Q: Which surface of the target, a bacterial DUF3303 domain-containing protein, does this 89-residue minibinder cover?

Target sequence: MKFIVHWTQSQAGFRDAVDKFRKTGAQVPEGVTLLGRWWGMNGQGFAIVETDDAKAMFESTAEWGEFLTMDVTPAVEDAEAGEVLAKLY

Starting binder: SASEARTARIAELLQRMVDTGEPNLLINLQNMYRNAEALLRAKQARPDADSPAVQKNIRDARELMRVTQRHIVEFRRAQRERRARDGGN

A: Its three helices cover a target helix bearing both charged and nonpolar side chains, the loop after it, and neighbouring strands. Every structure and change in binding described here is computed, with none measured.

Q: How does the mutant E22D+A45P compare with the start?

A: It ranks about the same. Shortening binder E22, in a loop, removes a close approach to the like-charged target E66. Proline in helix 2 gives up packing against target V84 and K87 and a backbone hydrogen bond to K87. The effects may cancel, or both may be small. The start remains the running best.

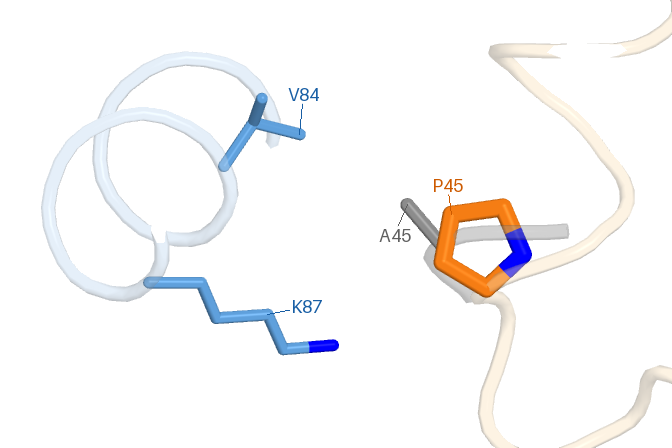
A45P beside target V84 and K87, with the old side chain gray, the new one orange and target residues blue. Here and below, any dashes link polar atoms that lie close in one sampled model; the description keeps to bonds found in a majority of the models.

Q: What about A38T, in helix 2?

A: It ranks better and becomes the running best. Alanine only grazes target P74, whereas threonine rests against it. The slightly larger side chain probably fills spare room beside the proline ring.

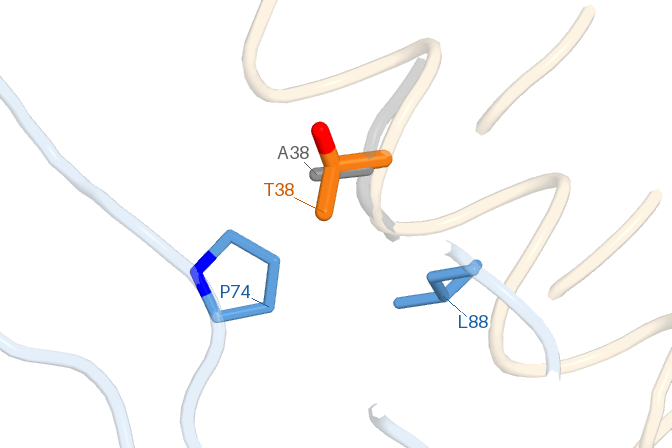
A38T with target P74 and L88.

Q: And K43R, further along that helix?

A: Predicted affinity is essentially unchanged, so lysine stays. It lies against target M1, which arginine only brushes, and binder N31 loses its packing with target D71. The swap keeps the charge and appears to add nothing useful.

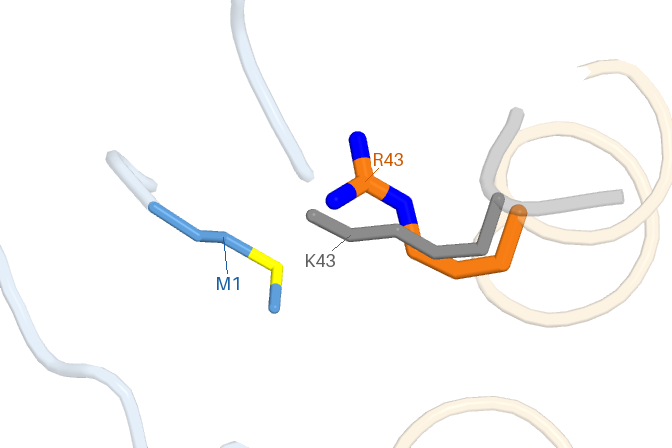
K43R with target M1.

Q: What does D60Y+L64W do in helix 3?

A: It is far inferior by the score. Binder D60 normally forms a salt bridge with target K55, while binder L64 sits against target K55 and F58. The mutant cannot be placed reliably, so its contacts are unknown. Two large aromatics may crowd this patch, but neither can be singled out.

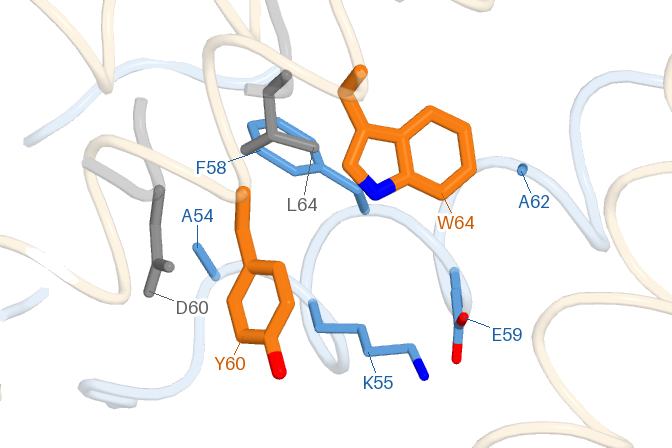
D60Y+L64W with target A54, K55, F58, E59 and A62.

Q: And D60W alone?

A: Predicted affinity falls sharply. Tryptophan touches target D53 and K55, but the salt bridge goes, as does the contact between binder L64 and target K55. The added bulk and lost charge pairing seem to outweigh any relief from removing an acid near target D53.

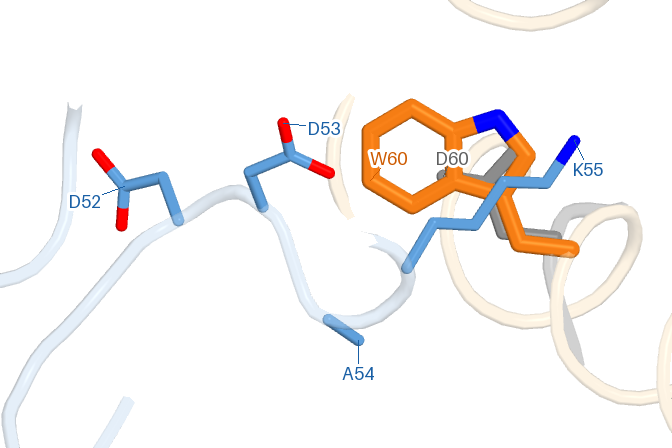
D60W with target D52, D53, A54 and K55.

Q: How does R6N fare in helix 1?

A: It ranks far worse. Arginine forms salt bridges with target D53 and E59 while lying along K55, A56 and E59. Asparagine still touches target K55 and hydrogen-bonds to E59, but a short, neutral side chain cannot pair with both acids, which probably contributes to the loss.

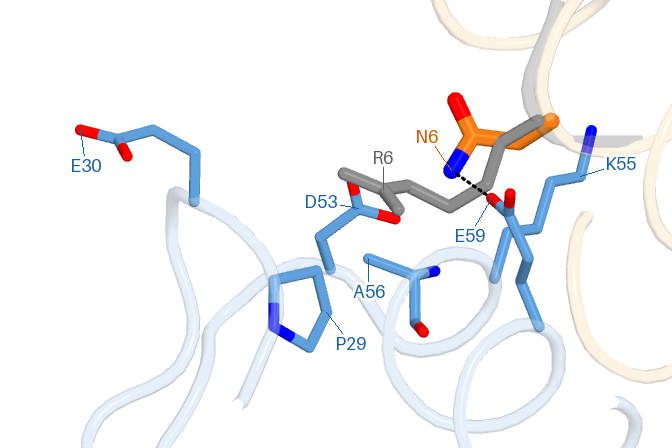
R6N with target D53, K55, A56 and E59.

Q: What happens with N31A, in helix 2?

A: Predicted affinity rises greatly, and N31A joins A38T in the running best. Asparagine hydrogen-bonds to the backbone of target M70 and leans on D71, whereas alanine hardly reaches that strand. The binder shifts, gaining salt bridges from its R9 and R16 to target E63 and E66 respectively. Binder N28 trades a hydrogen bond to target M70 for one to T69, and binder N35 loses its packing with target F58 and its hydrogen bond to D71. The smaller residue may let the whole binder settle more favorably.

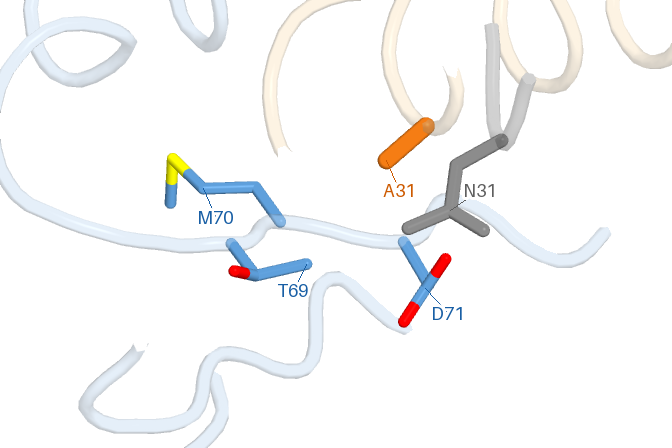
N31A with target T69, M70 and D71.

Q: Where does M17E+A36M rank?

A: Far worse than the running best. Binder M17, in helix 1, ordinarily covers target G65 and E66, and binder A36, in helix 2, meets target F58. No dependable arrangement emerges for the mutant. Glutamate could repel target E66 and methionine could crowd F58, but the effects are not separated.

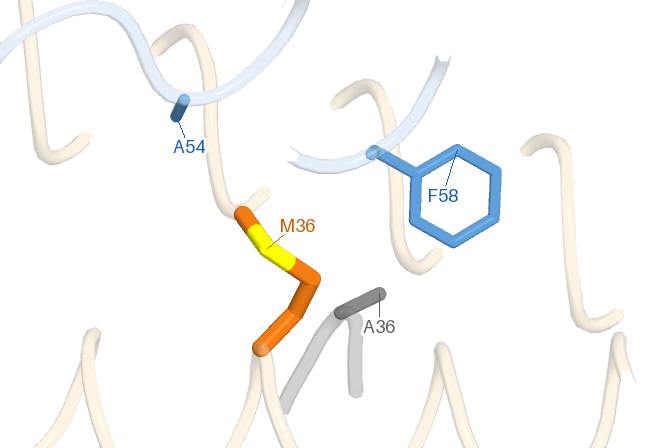
A36M, overlaid on the earlier design's pose, with target A54 and F58.

Q: What does N57L do in helix 3?

A: This mutant is far inferior by the score. Asparagine touches target A54 and hydrogen-bonds to its backbone. Leucine's side chain cannot make that bond and contacts target M1 instead. The salt bridges from binder R9 to target E63 and binder R34 to target D71 also disappear, suggesting that the asparagine helps position the binder.

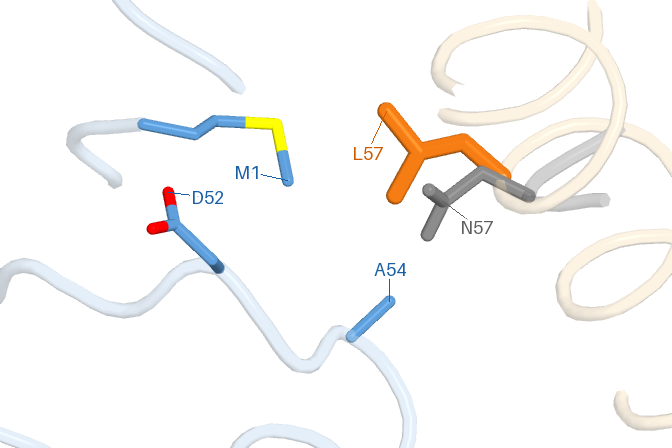
N57L, with the old binder overlaid on the new pose, beside target M1, D52 and A54.

Q: And N28F+A36E, both in helix 2?

A: Predicted affinity falls steeply. Binder N28 hydrogen-bonds to target T69 and the backbones of G65 and L68, which a phenylalanine ring cannot do. A36E would put a charge against the nonpolar target F58. Either could be costly, but the mutant's placement is too uncertain to show new contacts.

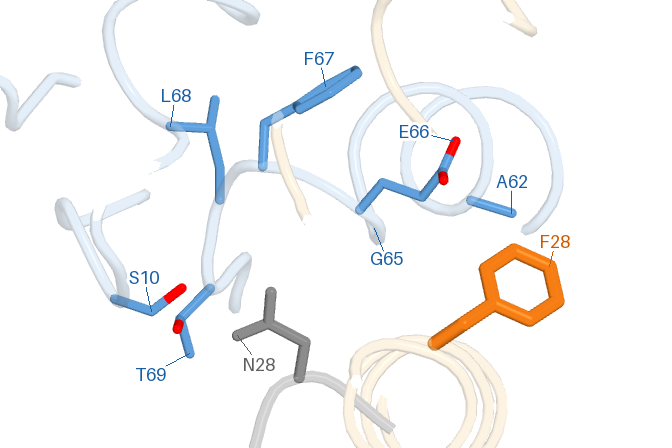
N28F, overlaid on the earlier design's pose, with target G65, E66, F67, L68 and T69.

Q: How does L64A compare?

A: It ranks far worse. Alanine still touches target F58, as leucine does, but the binder moves. Binder N28 loses target T69, and the hydrogen bond to target M70's backbone passes from binder N35 to N28. Leucine's volume probably props helix 3 at a suitable distance from the target.

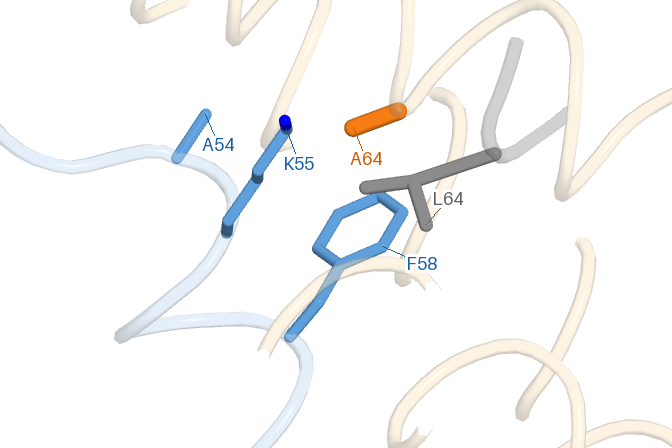
L64A with target A54, K55 and F58.

Q: What about A36W?

A: There is a large fall in predicted affinity. Both residues contact target F58, but with tryptophan, binder L39 loses target A54 and M57, and binder R34 loses its salt bridge to target D71. The large ring plausibly wedges apart surfaces that alanine lets meet.

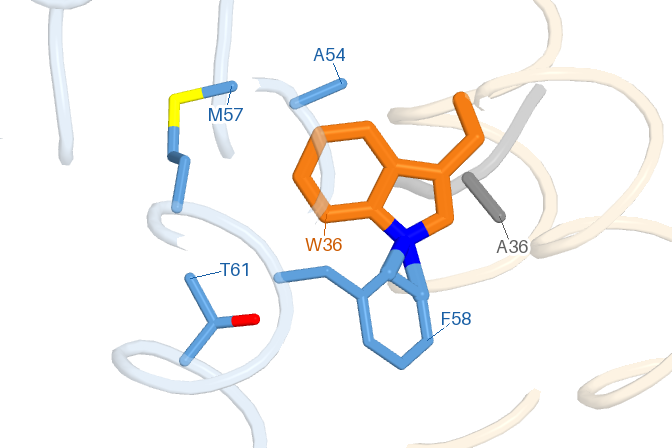
A36W with target A54, M57, F58 and T61.

Q: How does R6A fare?

A: It is inferior by the score. Alanine keeps only the contact with target K55, giving up the salt bridges to D53 and E59 and a hydrogen bond to the backbone of E30. This again points to arginine's charge and reach. The contacts do not explain why the penalty is milder than for R6N, which is compared with an earlier running best.

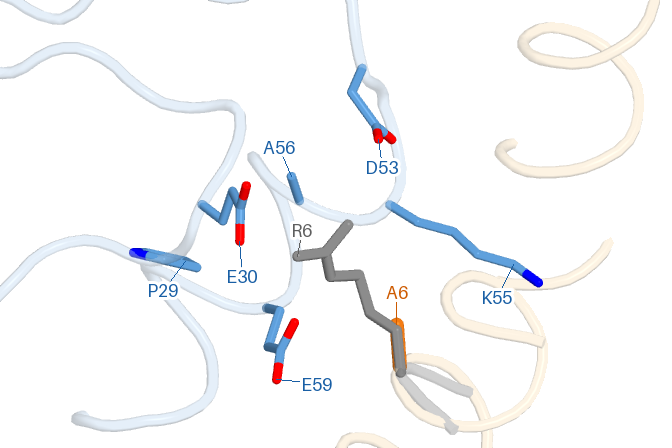
R6A with target E30, D53, K55 and E59.

Q: And R6F?

A: It ranks far worse. No trustworthy complex is predicted, so nothing can be seen replacing arginine's bonds. Bulk without positive charge seems a poor match for this acidic patch.

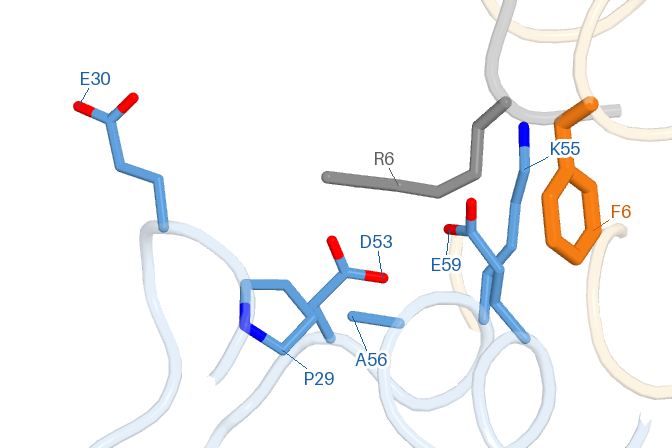
R6F with target E30, D53, K55 and E59.

Q: What does M32I do in helix 2?

A: Predicted affinity falls a long way. Methionine lies against target F58 and A62, while the mutant has no reliable placement. Isoleucine is also nonpolar, but it branches next to the backbone, which may fit this space poorly.

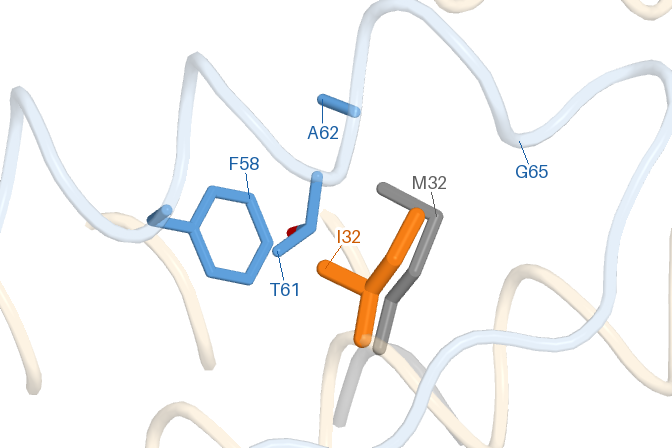
M32I, overlaid on the earlier design's pose, with target F58, T61, A62 and G65.

Q: And M32L+K43F?

A: It is superior by the score, and both swaps enter the running best. Leucine, which branches further out than isoleucine, keeps target F58 and A62 and adds T61. Phenylalanine exchanges lysine's hydrogen bond to the backbone of target D52 for packing against M1, D52 and A54. Binder L39 loses target A54, and binder D60 loses its salt bridge to target K55, so that bridge appears dispensable here. Broader packing probably explains the gain, though neither swap can take sole credit.

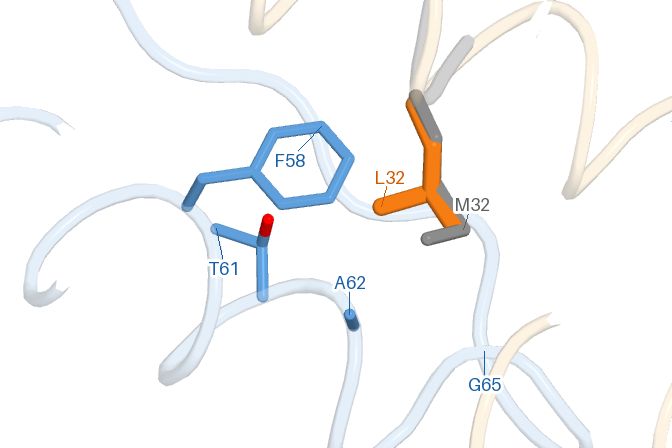
M32L with target F58, T61, A62 and G65.

Q: What about R85A+G88E?

A: The ranking hardly moves, and neither swap is kept. Both positions lie at the end of helix 3 and make no lasting contact with the target before or after.

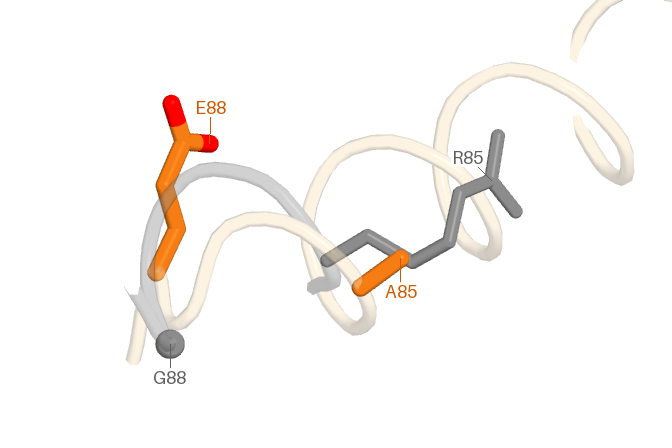
R85A+G88E, with no target residue near enough to draw.

Q: Which design is best overall?

A: The one carrying N31A+M32L+A38T+K43F. It ranks far better than the start, and its interface is predicted with confidence.

Its sequence: SASEARTARIAELLQRMVDTGEPNLLINLQALYRNAETLLRAFQARPDADSPAVQKNIRDARELMRVTQRHIVEFRRAQRERRARDGGN

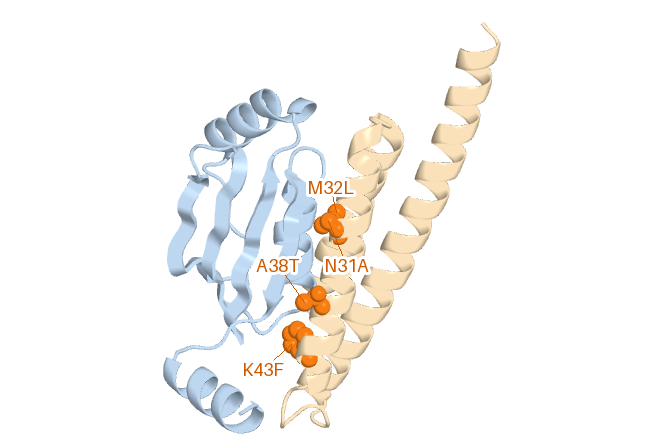
The final complex, with the target pale blue, the binder pale orange and side chains that differ from the start as orange spheres.

Q: What does this target want from a binder?

A: The predictions favor closely fitted nonpolar side chains around target F58: a small alanine at binder position 36, leucine at 64, and leucine or methionine at 32. Nearby, they favor binder T38 against target P74 and, at least alongside L32, binder F43 against target M1.

Around that core, they favor long, positive binder R6 between target D53 and E59, and binder N57 hydrogen-bonded to the target backbone. The best design also keeps backbone-binding amides at binder 28 and 35, while at 31 alanine is preferred even at the cost of a hydrogen bond.

On the binder, the predictions argue against tryptophan at 36 or 60, isoleucine at 32, leucine at 57, shrinking L64 and removing the charge at 6.